# Design review: a minibinder against plant NDUFAF7

The starting design is a 73-residue minibinder that sits with one strand and one helix against its target, the protein arginine methyltransferase NDUFAF7 from Mesangiospermae (possibly a single domain of it). Every structure and outcome here is computed, and none is measured.

Target sequence: MQAIRKHKFVHILDDPGSADLSAYVDFAAIKHSAMEASDDISVHGPMTQSQLLGSLGINFRVEALMQNCDEKQAESLRTGYWRLVGDGEAPFWEGPDDQTPIGMGSRYLAMAIVNKKQGSPVPF

Starting design: HRVIEIVVEGEDGSRVVVIMLWPPEDLSSSDDEDVAFPLMLDVLRDAARRWARRAKGGATVKISIRPLDDSDQ

The binder's second strand pairs with the target's sheet, with R15, V17 and I19 forming backbone hydrogen bonds to target N115, I113 and M111. The binder's helix lays L39, M40 and V43 across a greasy patch comprising target L53, L56, I58, V62 and L84. Binder D42 and D46 form salt bridges with target R61, while binder W51 and R54 reach the target's C-terminal loop.

Each step modifies the current lead, which is initially this design. Substitutions always refer to the binder.

## Step 1: R50N

Binder R50, on the helix, only grazes target L56. Shortening it to asparagine is predicted to be neutral, and the current lead stays.

N50 finds no steady partner. Binder L44 leaves target L53, and binder R54 loses its hydrogen bonds to target G119 and S120, without evident cost. The arginine probably contributes little.

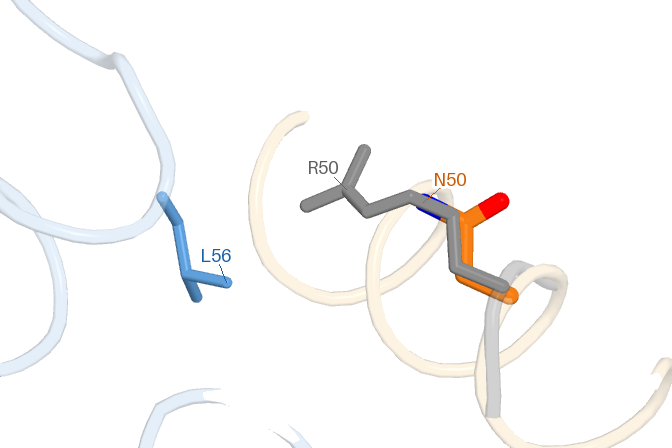
R50N beside target L56, with the old side chain in gray, the new one in orange and target residues in blue. Only one of the repeated predictions is pictured each time, with dashes for its possible hydrogen bonds; the text counts only contacts that most of the models share.

## Step 2: V35F + L68F + D70M

All three positions lie in loops. Binder V35 touches target S76 and L77, L68 rests on target F9, and D70 has no lasting contact. The set is predicted to be tolerated, but is not carried forward.

F35 keeps only target S76, F68 meets target V10 and L13, and M70 also reaches L13. Hydrophobic contacts seem to be exchanged with no net benefit.

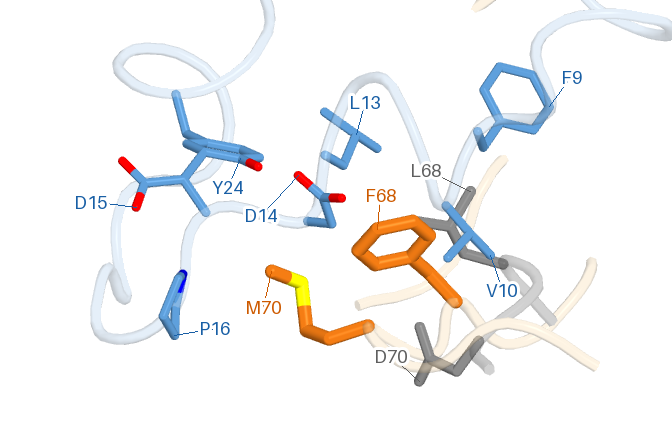
L68F and D70M near target F9, V10 and L13.

## Step 3: D12S

Binder D12 is a loop residue with no stable hold on the target. Serine leaves predicted binding about level, so the current lead is unchanged.

S12 also has no partner, suggesting that the charge is dispensable. The pose moves, and binder R15 and R54 each give up a hydrogen bond, to target N115 and G119 respectively.

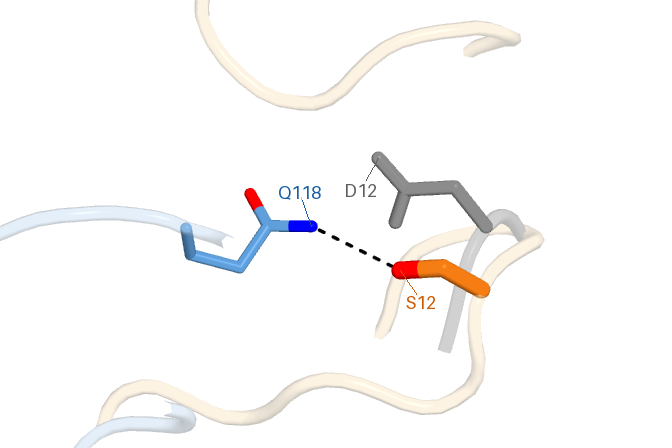
D12S near target Q118, with the old binder laid onto the new pose.

## Step 4: A36G

Binder A36, early in the helix, lies against target G80 and L84. Removing its methyl group is predicted to be neutral, and alanine stays.

Glycine only brushes those residues. Binder L21 trades target V25 for A23 and F27, while binder H1 releases target Y108. The methyl contact appears to be minor.

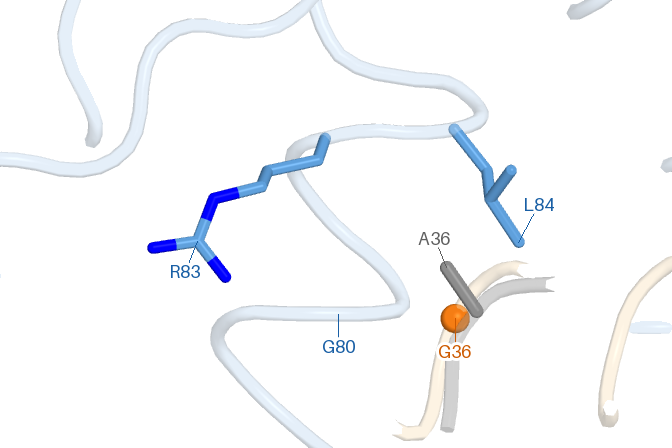
A36G facing target G80, R83 and L84.

## Step 5: Q73S

Binder Q73 ends the chain and has no persistent target contact. The serine variant is neither superior nor inferior by the score and is set aside.

S73 is equally unengaged, as one might expect of a loose terminus. Binder R54 again loses its bond to target G119 with no apparent penalty.

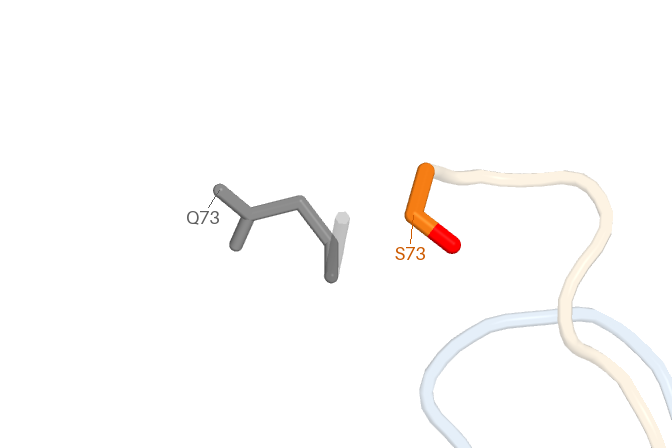
Q73S, with the old binder laid onto the new pose and no target residue close enough to draw.

## Step 6: V18W + I19F + W51I

On the strand, binder V18 sits against target A112 and F124, and I19 pairs with target M111. On the helix, W51 covers target P121 and hydrogen-bonds to the backbone of target V122. Together the substitutions are predicted to be damaging, and the current lead stands.

F19 preserves the pairing and adds target I113, but W18 and I51 make only glancing contacts. The pose shifts, and binder R15 unpairs from target N115. Tryptophan may be too bulky at 18, and isoleucine cannot donate the indole's hydrogen bond at 51, though the effects cannot be separated.

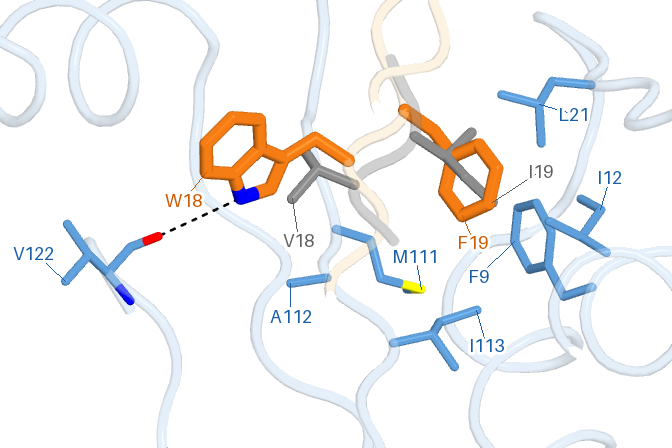
V18W and I19F near target M111, A112, I113 and V122.

## Step 7: V16I + W22P + E25P

Binder V16 contacts target V114 and P121. W22, at the strand's far end, touches target L84 and M104, while E25 in the following loop has no regular partner. This combination is predicted to boost binding and becomes the current lead.

I16 keeps valine's partners, P22 rests on target Y108, and P25 stays free. In the shifted pose, binder L21 meets target D26, F27 and I30, while binder H1 leaves target Y108. Prolines may stiffen the strand's exit, but no substitution can be credited individually.

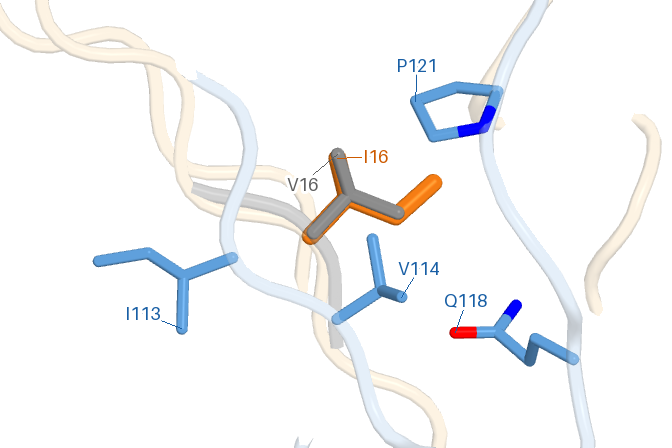
V16I among target I113, V114, Q118 and P121.

## Step 8: R15H + I16L + A36L

Binder R15 makes backbone hydrogen bonds with target N115 and Q118, I16 touches target V114 and P121, and A36 faces target G80 and L84. The variant is inferior by the score and is dropped.

H15 holds target N115 but loses Q118, L16 loses target V114, and L36 trades target L84 for L77 as the pose moves. Leucine may suit the strand less than a β-branched residue does, or crowd the helix at 36. Which matters is unresolved.

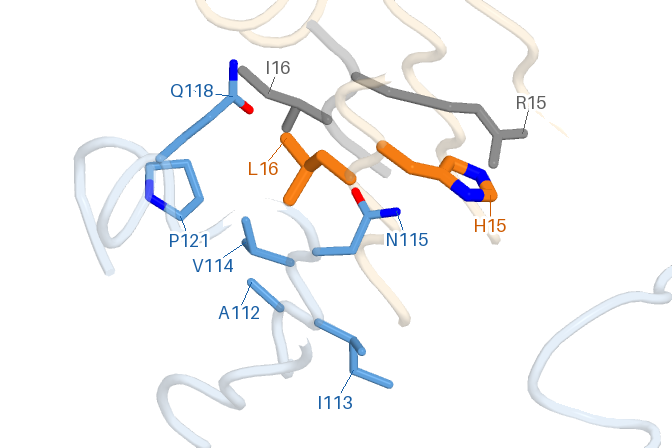
R15H and I16L near target V114, N115, Q118 and P121.

## Step 9: L21A

Binder L21 pairs its backbone with target L109 and presses its side chain against target D26, F27 and I30. Trimming it to alanine is predicted to be advantageous, making this the current lead.

A21 retains the pairing and sheds those side-chain contacts. The binder resettles, its M20 moving from target L52 to A110. A smaller residue plausibly lets the strand seat more comfortably, even though it touches less.

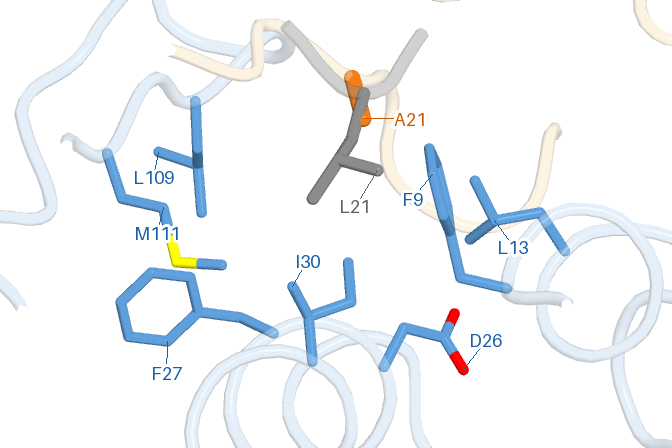
L21A beside target D26, F27, I30 and L109.

## Step 10: V18K

Binder V18 is tucked against target A112 and F124. Lysine here is predicted to diminish binding sharply, so valine stays.

K18 merely skims target M111 and A112. The pose changes, and binder G13 and R15 lose their backbone bonds to target N115. A charge in this nonpolar site probably pries the strand's end away. The tryptophan in step 6 also accompanied unpairing there, consistent with a need for something compact and hydrophobic.

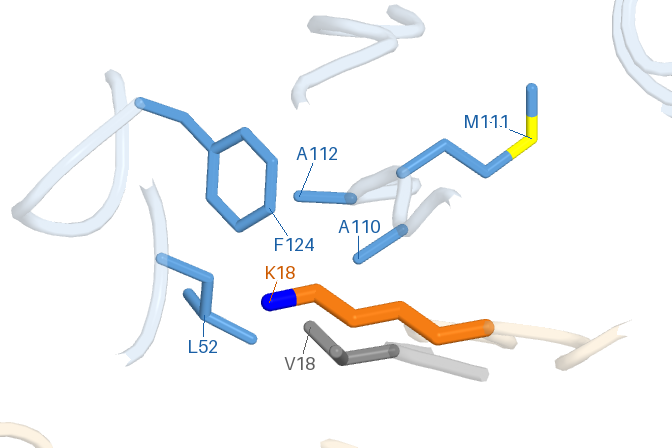
V18K near target L52, A112 and F124, with the old binder laid onto the new pose.

## Step 11: I19V

Binder I19 pairs with target M111 and now also touches target I4. Valine, one carbon smaller, is predicted to be deleterious and is not adopted.

The backbone pairing survives, but the contact with target I4 disappears and the pose shifts. Isoleucine's reach probably helps fill this space. More bulk is not necessarily better, since phenylalanine was part of the unfavorable set in step 6.

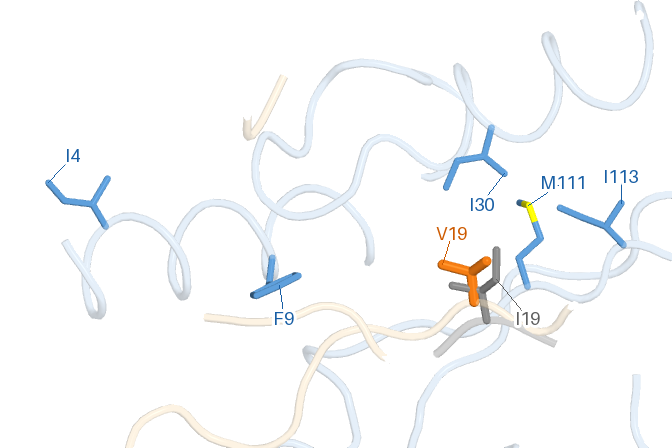
I19V near target I4, F9, M111 and I113.

## Step 12: A21M

Binder A21 engages target L109 through its backbone alone. The methionine variant proves inferior by the score, and the current lead keeps alanine.

M21 adds contacts with target V25 and F27, yet the pose moves and binder R15 and R54 both release target Q118. As with leucine, a long side chain here may hold the strand out of its preferred position.

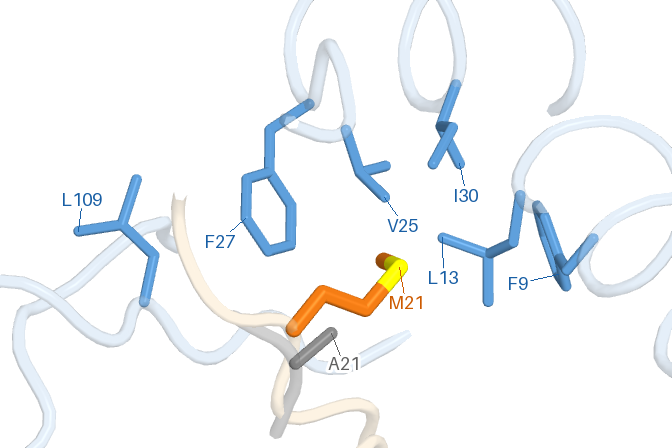
A21M near target V25, F27, I30 and L109.

## Step 13: V3K + A21L + D34H

Binder V3, on the first strand, touches target F9. A21 pairs with target L109, and loop residue D34 forms a salt bridge with target R83. The trio is predicted to diminish binding and is discarded.

K3 and H34 have no steady partners, although binder D32 takes over the bridge to target R83 in the altered pose. Binder L21 reaches target F27. Restoring leucine reverses step 9 and could account for the decline, leaving the other two effects uncertain.

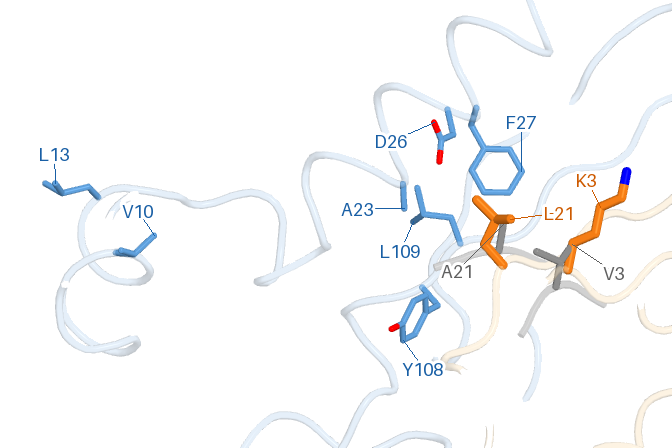
A21L and V3K near target V10, L13, F27 and L109.

## Step 14: P23A

Binder P23, just past the strand, lightly brushes target R107 and Y108. Alanine is predicted to be beneficial, and this design takes over as the current lead.

A23 nestles against target F27 and L109 and forms a backbone hydrogen bond with target R107. As the pose adjusts, binder P22 gains a backbone bond with target V25, and binder D34 settles onto target G80 and R83. Proline lacks an amide hydrogen, so replacing it likely lets the strand pairing extend.

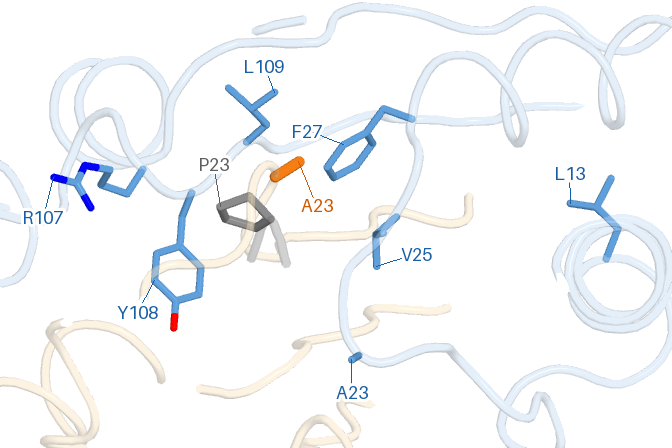
P23A among target V25, F27, R107, Y108 and L109.

## Step 15: S29D

Binder S29 sits in a loop at the edge of target M104. Aspartate is predicted to be tolerated without gain, so serine remains.

D29 makes the same faint contact and forms no salt bridge, which probably explains why the charge matters so little.

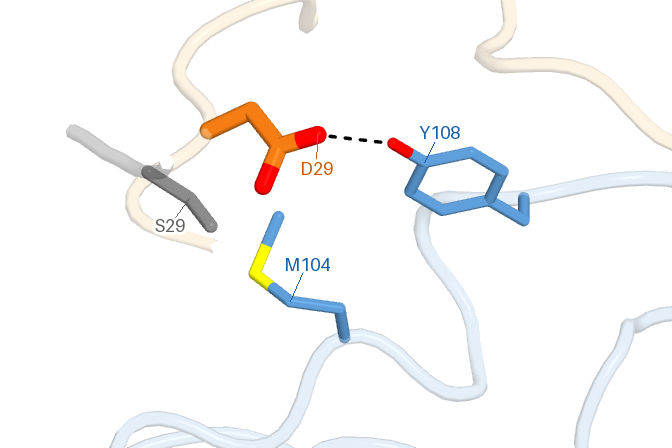
S29D near target M104 and Y108.

## Step 16: V3T + D26Q + D34Y

Binder V3 now rests on target L21. Binder D26 forms a salt bridge with target R107, and D34 forms one with target R83 while also touching target G80. These substitutions are predicted to be damaging, and none is kept.

T3 only grazes target V25, Q26 touches target R107 without the charge pairing, and Y34 loses steady contact. Binder L39 also leaves target L65. Removing both acids from beside arginines is a plausible cause, but neither change is tested alone.

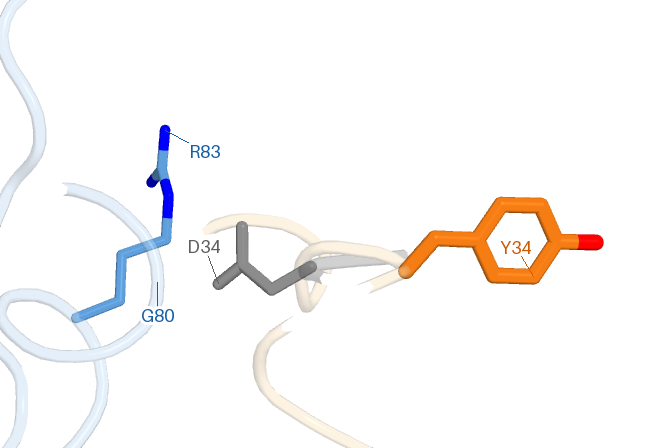
D34Y beside target G80 and R83.

## Step 17: A21L

In the current lead, binder A21 fits against target V25 and F27 while pairing with target L109. Leucine on this background is predicted to be deleterious, so alanine is retained.

L21 keeps target F27 and L109 but loses V25. Binder P22 also loses its backbone bond to target V25, and binder D34 no longer lies against target G80 and R83. Gains on the hydrophobic patch, at target L52, L53 and L84, do not compensate. Again the site appears too tight for a long side chain.

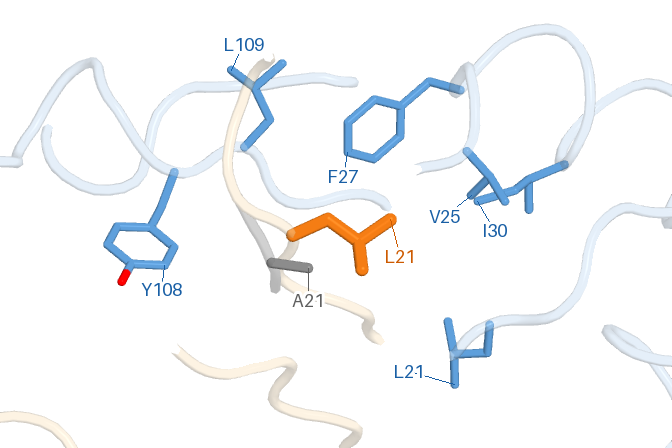
A21L near target V25, F27, I30 and L109.

## The resulting design

The best design is the lead from step 14, carrying V16I + L21A + W22P + P23A + E25P. It is far superior to the start by the score, and its interface is predicted with confidence.

Final design: HRVIEIVVEGEDGSRIVVIMAPAPPDLSSSDDEDVAFPLMLDVLRDAARRWARRAKGGATVKISIRPLDDSDQ

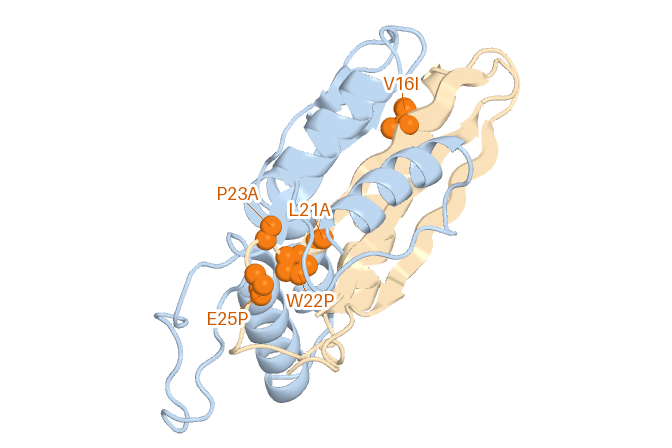
The whole final complex, with the target in pale blue, the binder in pale orange and side chains that differ from the start as orange spheres.

## What this target wants from a binder

The predictions favor a binder strand paired along the target's sheet from N115 to R107, through binder positions 15, 17, 19, 21 and 23. The clearest preferences are compact, nonpolar valine at 18, isoleucine over valine at 19, alanine at 21, and a residue with a free backbone amide, such as alanine, at 23. I16, P22 and P25 are supported only as a group.

On the binder's helix, the models keep hydrophobic L39, M40 and V43 on the patch around target L53 and I58, and D46 beside target R61, although these positions are never varied. Binder W51 near target P121, and acids at 26 and 34 facing target R107 and R83, look worth keeping on the evidence of combined substitutions. Binder positions 12, 29, 50 and 73 appear permissive for the polar replacements tried.

The predictions argue against lysine at 18, long side chains at 21 and proline at 23. Along this strand, they favor side chains that leave room for backbone pairing over those that simply add contact.